# Tuning a minibinder against a NIL domain-containing protein

A phenylalanine sits on a helix of our target, its aromatic ring one turn from a glutamate and one turn from an arginine. This mix of oily and charged surface belongs to a NIL domain-containing protein from Cloacibacterium.

The target sequence, possibly a single domain of that protein: MKSVKPNLENLKETFPLVEIFLEGNITFKDLIDTIDYQYKVPYKLIKADVEYSGKNNYGNILLQLQGEEEINETAFQFFRKNKIKTVIKGYE

The starting minibinder, 87 residues long: MSEEELLRKVLIEIATLDEILEFLKEAGGPEKLIRKAELKIRPMFLYALQAMGEDWTEMSDEEIKRRFKEVLKIAKKALEEEEAANQ

The two are predicted to dock like this:
Amino acid sequence: MKSVKPNLENLKETFPLVEIFLEGNITFKDLIDTIDYQYKVPYKLIKADVEYSGKNNYGNILLQLQGEEEINETAFQFFRKNKIKTVIKGYE
Amino acid sequence: MSEEELLRKVLIEIATLDEILEFLKEAGGPEKLIRKAELKIRPMFLYALQAMGEDWTEMSDEEIKRRFKEVLKIAKKALEEEEAANQ
């Protein structure tokens, strides 16, 4: 029988780089408060270019999600559930 | 690296992790490690959808499930081709 031993190196922590587009459906403050305070997802803010127009926020944010996979998944579900346009840029 | 090359590399990684997942399930491995493998595949799968022109933030759960099966078939083919090329 040919046995494939699992390569646990593939299960090492990999931190997704995500670009989030603010299109008037969520404010920068609410986004960060949700990730940081509500879900407690460890993250690194790499870049933020946000403009305010009345009640709306427009722009883009680049985050690196630094949590364990289960915690990071809560962020992805939040983005999808709230239709927050998000693009995965890579993995670290 | 071109976007095509990056997509191929991501697809190969998805298939590689799926093999680890299948091994762990067959061996009766810890549920925590099985879950970790599943969750590690998820963002790579979302990236593959993006590279194929899909917006996963607009997809229903049913669309996500259907697309995952399709992407996994493509990923397994890419891994088989990679393994054949490296013999």
């Amino acid at each position: 029988m040919k046995s494939v031993k699992p390569n646990l190196e593939n299960l090492k922590e990999t931190f997704p780089l995500v670009e989030i587009f603010l299109e008037g459906n969520i404010t920068f403050k609410d986004l960060i408060d949700t990730i940081d305070y509500q879900y407690k997802v460890p993250y690194k803010l790499i870049k933020a270019d946000v403009e305010y127009s009345g009640k709306n926020n427009y722009g883009n944010i680049l985050l690196q999600l630094q949590g364990e996979e289960e915690i990071n998944e809560t962020a992805f579900q939040f983005f999808r559930k709230n239709k927050i346009k998000t693009v995965i840029k890579g993995y670290e | 690296m071109s976007e095509e090359e990056l997509l191929r590399k991501v697809l190969i990684e998805i298939a590689t992790l799926d093999e680890i997942l299948e091994f762990l399930k067959e061996a009766g491995g810890p549920e925590k490690l099985i879950r970790k493998a599943e969750l590690k595949i998820r963002p790579m799968f979302l990236y593959a959808l993006q590279a194929m022109g899909e917006d996963w933030t607009e997809m229903s759960d049913e669309e996500i499930k259907r697309r995952f099966k399709e992407v996994l078939k493509i990923a397994k083919k890419a891994l088989e081709e990679e393994e054949a090329a490296n013999q």

That phenylalanine is the target's F76, flanked by E73 and R80. Each trial alters the template, meaning the best design so far. All structures and effects of substitutions here are inferred from computational predictions rather than measured.

## Trial 1: Y47H

Y47, on the binder's second helix, rests against the target's I88. One would expect the Y47H variant to bind far more tightly than the starting design, and it becomes the template.

The histidine keeps I88 and adds packing and a hydrogen bond with the target's Y91, although the binder's P43 and M44 stop packing there. The smaller ring probably places a polar group where Y91 can use it.

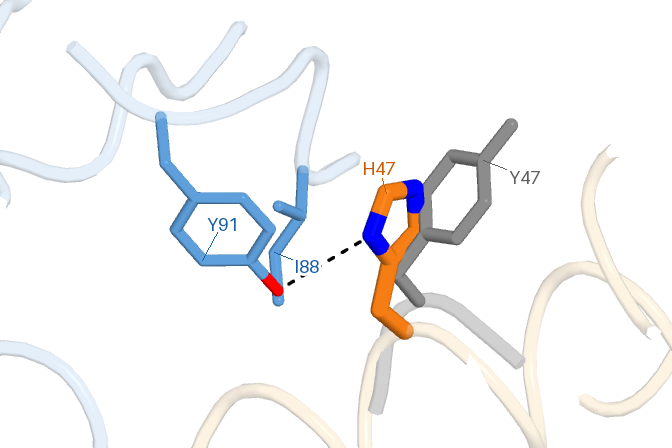
Y47H, with the old side chain in gray, the new one in orange and target residues I88 and Y91 in blue. Only one of the repeated predictions is pictured each time, with dashes for its possible hydrogen bonds; the description keeps to bonds found in a majority of the models.

## Trial 2: Q50N

Further along that helix, Q50 touches the target's V87 and I88 and hydrogen-bonds to the I88 backbone. Carrying Q50N, the binder forms a predicted interaction that roughly matches the template's, so glutamine stays.

Asparagine loses the I88 packing but retains V87 and the hydrogen bond, suggesting that a shorter amide can do much the same job.

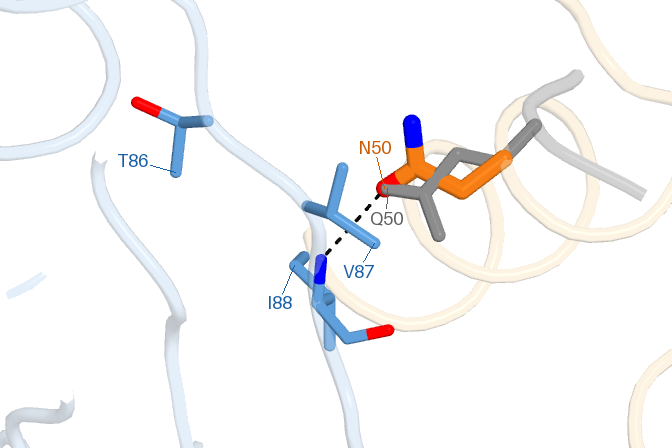
Q50N beside target residues T86, V87 and I88.

## Trial 3: W56D

W56, in the loop after the binder's second helix, lies against the target's F76, F79, R80 and T86. As long as W56D is included, the binder is predicted to fall far short of the template, which keeps its tryptophan.

The variant cannot be placed reliably on the target. A small, charged aspartate presumably cannot replace a broad ring on this partly aromatic patch.

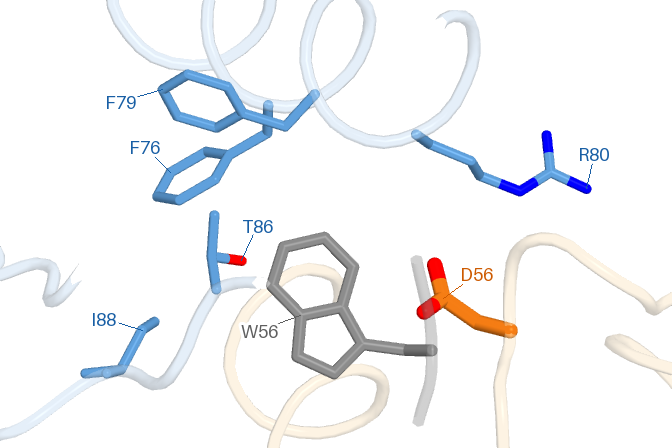
W56D among target residues F76, F79, R80, T86 and I88.

## Trial 4: L46R

Back on the second helix, L46 contacts the target's F76. If L46R is made, binding is likely to be better in the model, and the substitution joins the template.

Arginine still touches F76 and adds a salt bridge to the target's E73, while the binder's H47 loses its packing against Y91. The side chain seems to suit both neighbors, offering a hydrocarbon stem to the ring and a positive tip to the acid.

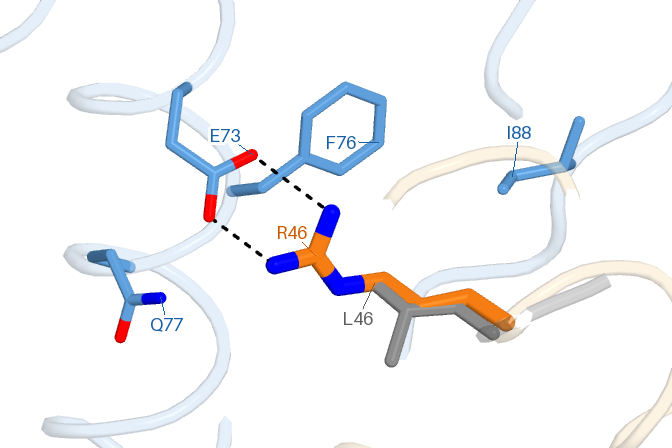
L46R near target residues E73, F76, Q77 and I88.

## Trial 5: Q50N

With R46 in place, the binder's Q50 still meets the target's V87 and I88. The prediction for Q50N in this setting is essentially no change, and the template stands.

Again the I88 packing goes while the backbone hydrogen bond survives, so the extra length appears to matter little.

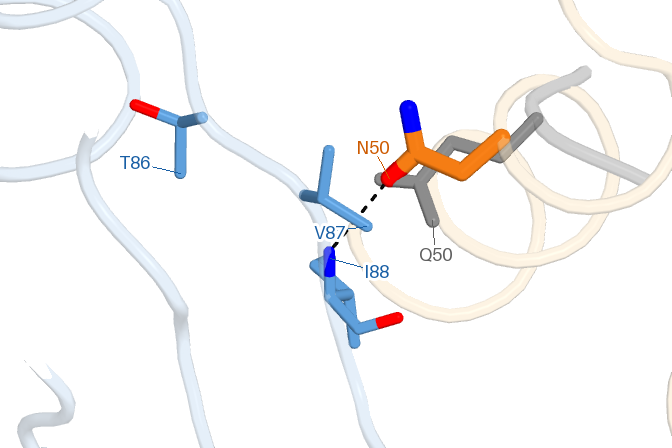
Q50N with target residues T86, V87 and I88.

## Trial 6: E13D

E13, on the binder's first helix, only grazes the target's N10. Carrying E13D, the binder is expected to attach about as firmly as the template, which is retained.

Aspartate makes no consistent contact with the target. There was probably little to lose at this peripheral position.

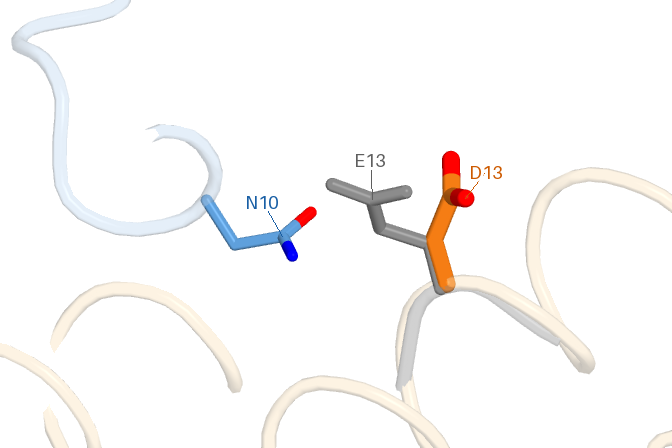
E13D near target residue N10.

## Trial 7: F23Y and W56N

The binder's F23, on the first helix, leans on the target's K5 and P6, while its W56 covers F76, R80 and T86. One would expect the variant with F23Y and W56N to bind far more weakly than the template, and the pair is dropped.

No dependable bound arrangement emerges. Given trial 3, losing tryptophan is a plausible cause, but this trial cannot separate the substitutions.

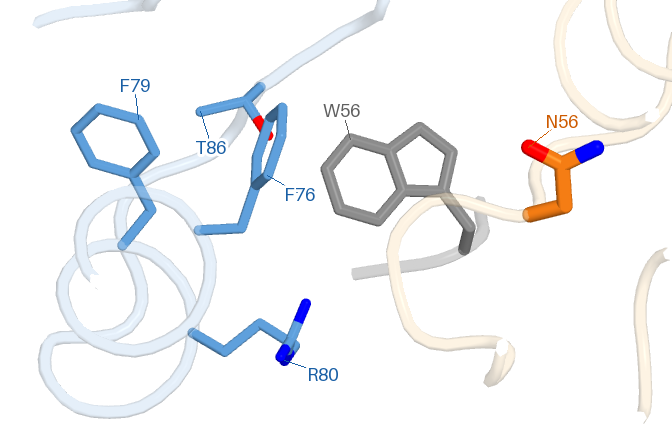
W56N with target residues F76, F79, R80 and T86.

## Trial 8: T57Q

The binder's loop residue T57 nestles against the target's I84, K85 and T86. With T57Q, the modelled interaction is weaker than the template's, so threonine stays.

Glutamine hydrogen-bonds to the backbones of I84 and T86, but its packing is reduced to T86. The new bonds may not repay the loss of a compact side chain's close fit.

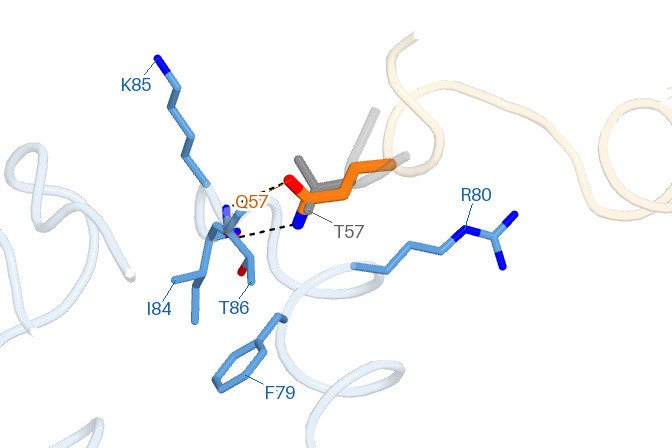
T57Q alongside target residues I84, K85 and T86.

## Trial 9: I20L and W56Q

I20, on the binder's first helix, touches the target's P6, N10 and L11, and W56 sits against the target's F76, R80 and T86. With I20L and W56Q included, the binder is predicted to underperform the template by a wide margin. Neither is kept.

The model cannot settle on a placement. Either substitution could contribute, though the result fits the idea that smaller polar residues cannot stand in for W56.

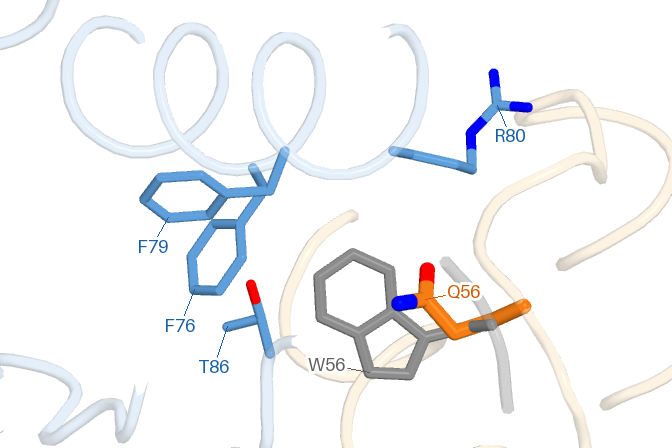
W56Q laid onto the earlier design's pose, with target residues F76, F79, R80 and T86.

## Trial 10: T16L and D61Y

The binder's T16, on the first helix, brushes the target's N10, while its D61, on the third, forms salt bridges with R80 and K81. If T16L and D61Y are made, predicted binding is far poorer, and the template is unchanged.

The variant's position on the target is uncertain. Removing an acid that faces basic residues is a reasonable explanation, but T16L cannot be cleared.

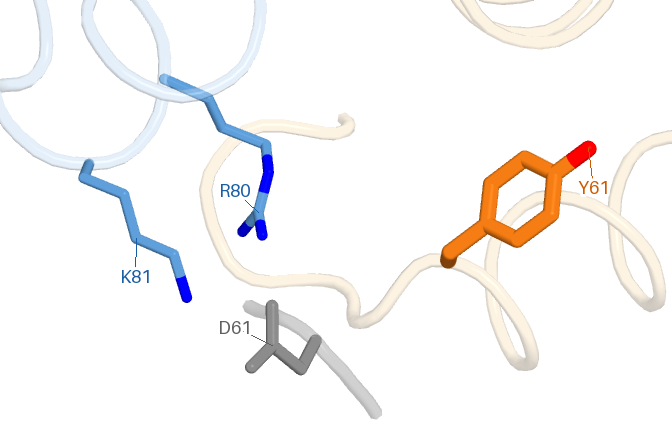
D61Y overlaid on the earlier design's pose, beside target residues R80 and K81.

## Trial 11: M59Y

M59, in the binder's loop, hydrogen-bonds through its backbone to the target's R80. The computed result for M59Y is a large regression from the template, so methionine remains.

No trustworthy complex is predicted, and the old contact does not explain why, since tyrosine has the same backbone. Perhaps its ring disturbs the loop's shape.

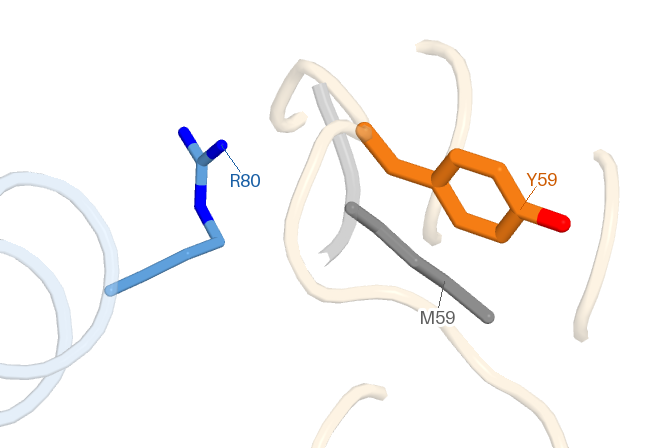
M59Y laid onto the earlier design's pose, next to target residue R80.

## Trial 12: E58F

In the same loop, E58 makes a salt bridge with the target's K83. Carrying E58F, the binder is expected to attach far less firmly than the template, and the substitution is discarded.

The variant has no well-defined docking position. Phenylalanine cannot pair with the lysine's charge, which may be part of the cost.

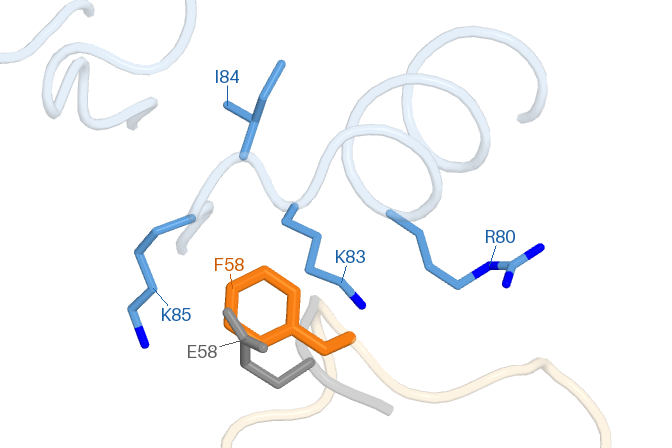
E58F near target residues R80, K83, I84 and K85.

## Trial 13: E58D

E58D shortens the binder's acid facing the target's K83 by one carbon. One would expect this variant to bind far more weakly than the template, which keeps glutamate.

Its placement is also unresolved. Together with E58F, this suggests that charge alone is insufficient, and that glutamate's reach or its effect on loop shape matters.

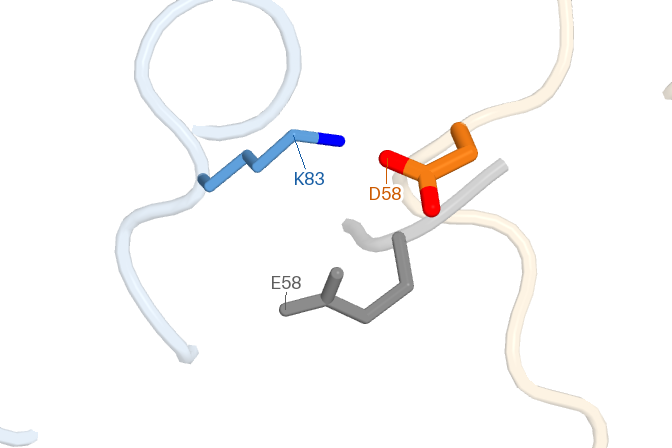
E58D overlaid on the earlier design's pose, with target residue K83.

## Trial 14: R46D

The binder's R46 pairs with the target's E73 and lies against F76. With R46D, the modelled interaction is far weaker than the template's, so arginine stays.

Aspartate merely skims the target's R80, and the binder's Q50 loses its hold on V87 and I88. A short acid probably both misses F76 and repels E73, whereas leucine at least supplies the packing.

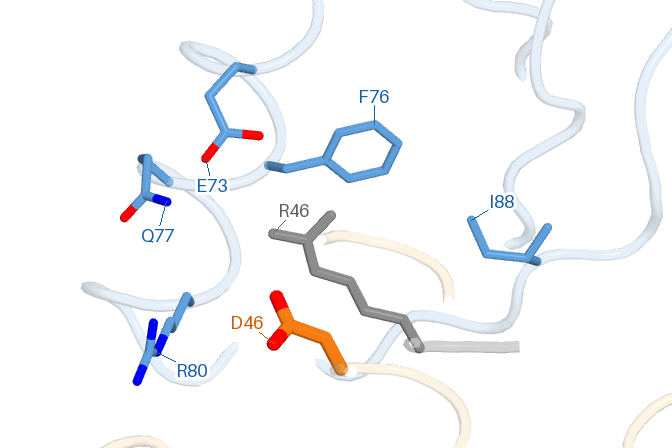
R46D among target residues E73, F76, Q77, R80 and I88.

## Trial 15: M44S

M44, on the binder's second helix, makes only glancing contact with the target's Y91. As long as M44S is included, the binder is predicted to underperform the template, and methionine is retained.

Serine touches Y91 just as lightly, so the contacts do not explain the decline. Its lower preference for helices might contribute.

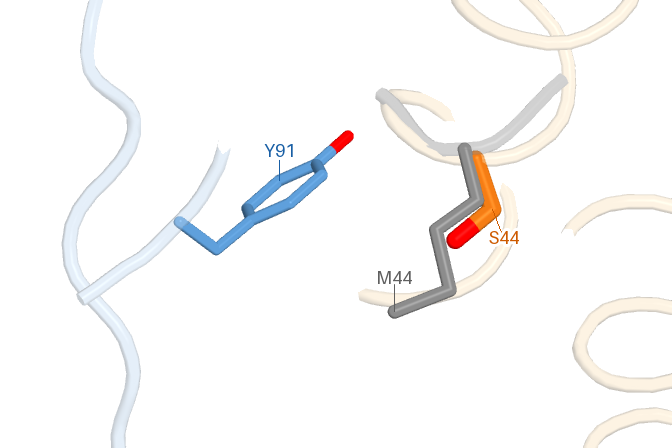
M44S beside target residue Y91.

## Trial 16: F23Y and P43L

The binder's F23 rests on the target's K5 and P6, and its P43, within the second helix, touches F76. If F23Y and P43L are made, binding is predicted to be better than the template's, and both are carried forward.

Y23 keeps the same partners, while L43 reaches the target's P16, F76, I88 and Y91. The binder's H47 also regains its packing against Y91. Leucine plausibly fills this hydrophobic patch better and may steady the helix, though neither substitution is tested alone.

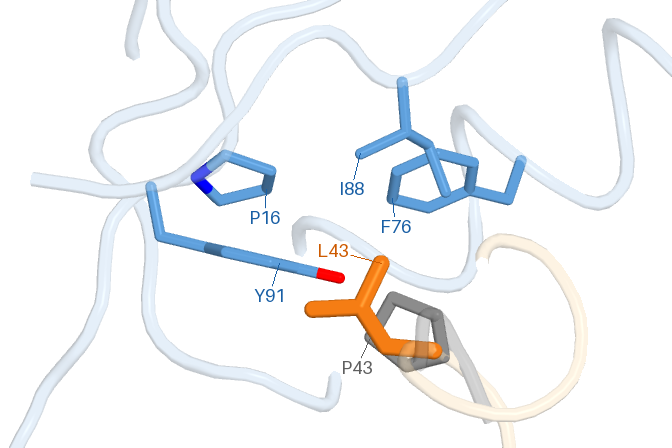
P43L among target residues P16, F76, I88 and Y91.

## The final design

The best design combines F23Y, P43L, L46R and Y47H. Its interface is modelled with confidence, and it is predicted to bind far better than the start.

Its sequence: MSEEELLRKVLIEIATLDEILEYLKEAGGPEKLIRKAELKIRLMFRHALQAMGEDWTEMSDEEIKRRFKEVLKIAKKALEEEEAANQ

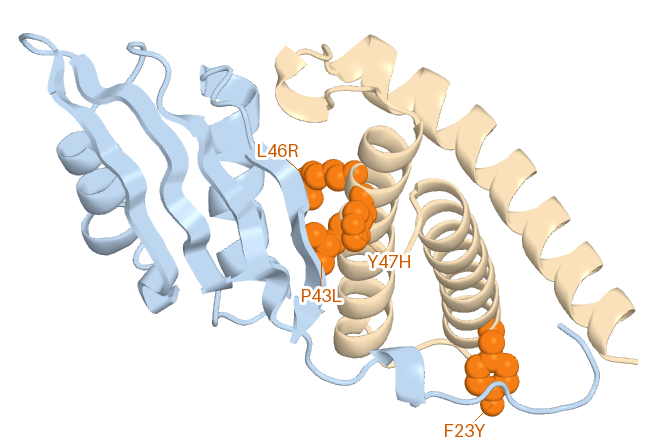
The final complex, with the target in pale blue, the binder in pale orange and side chains that differ from the start as orange spheres.

## What this target wants from a binder

Along the binder's second helix, the predictions favor histidine at 47 to hydrogen-bond with the target's Y91, and a long, positive side chain at 46 to span F76 and E73. Hydrophobic leucine at 43 is favored too, at least alongside tyrosine at 23. Position 50 accepts either amide, and peripheral position 13 either acid.

In the binder's loop, they favor tryptophan at 56 over the target's F76 and R80, compact threonine at 57, full-length glutamate at 58 for K83, and methionine at 59. An acid at 61, facing the target's R80 and K81, looks worth keeping, though that evidence comes from a paired substitution.

The predictions argue against an acid at 46, serine at 44, smaller polar residues at 56, glutamine at 57 and aromatic replacements at 58 or 59. The loop deserves particular care, since even shortening E58 by one carbon carries a large predicted cost.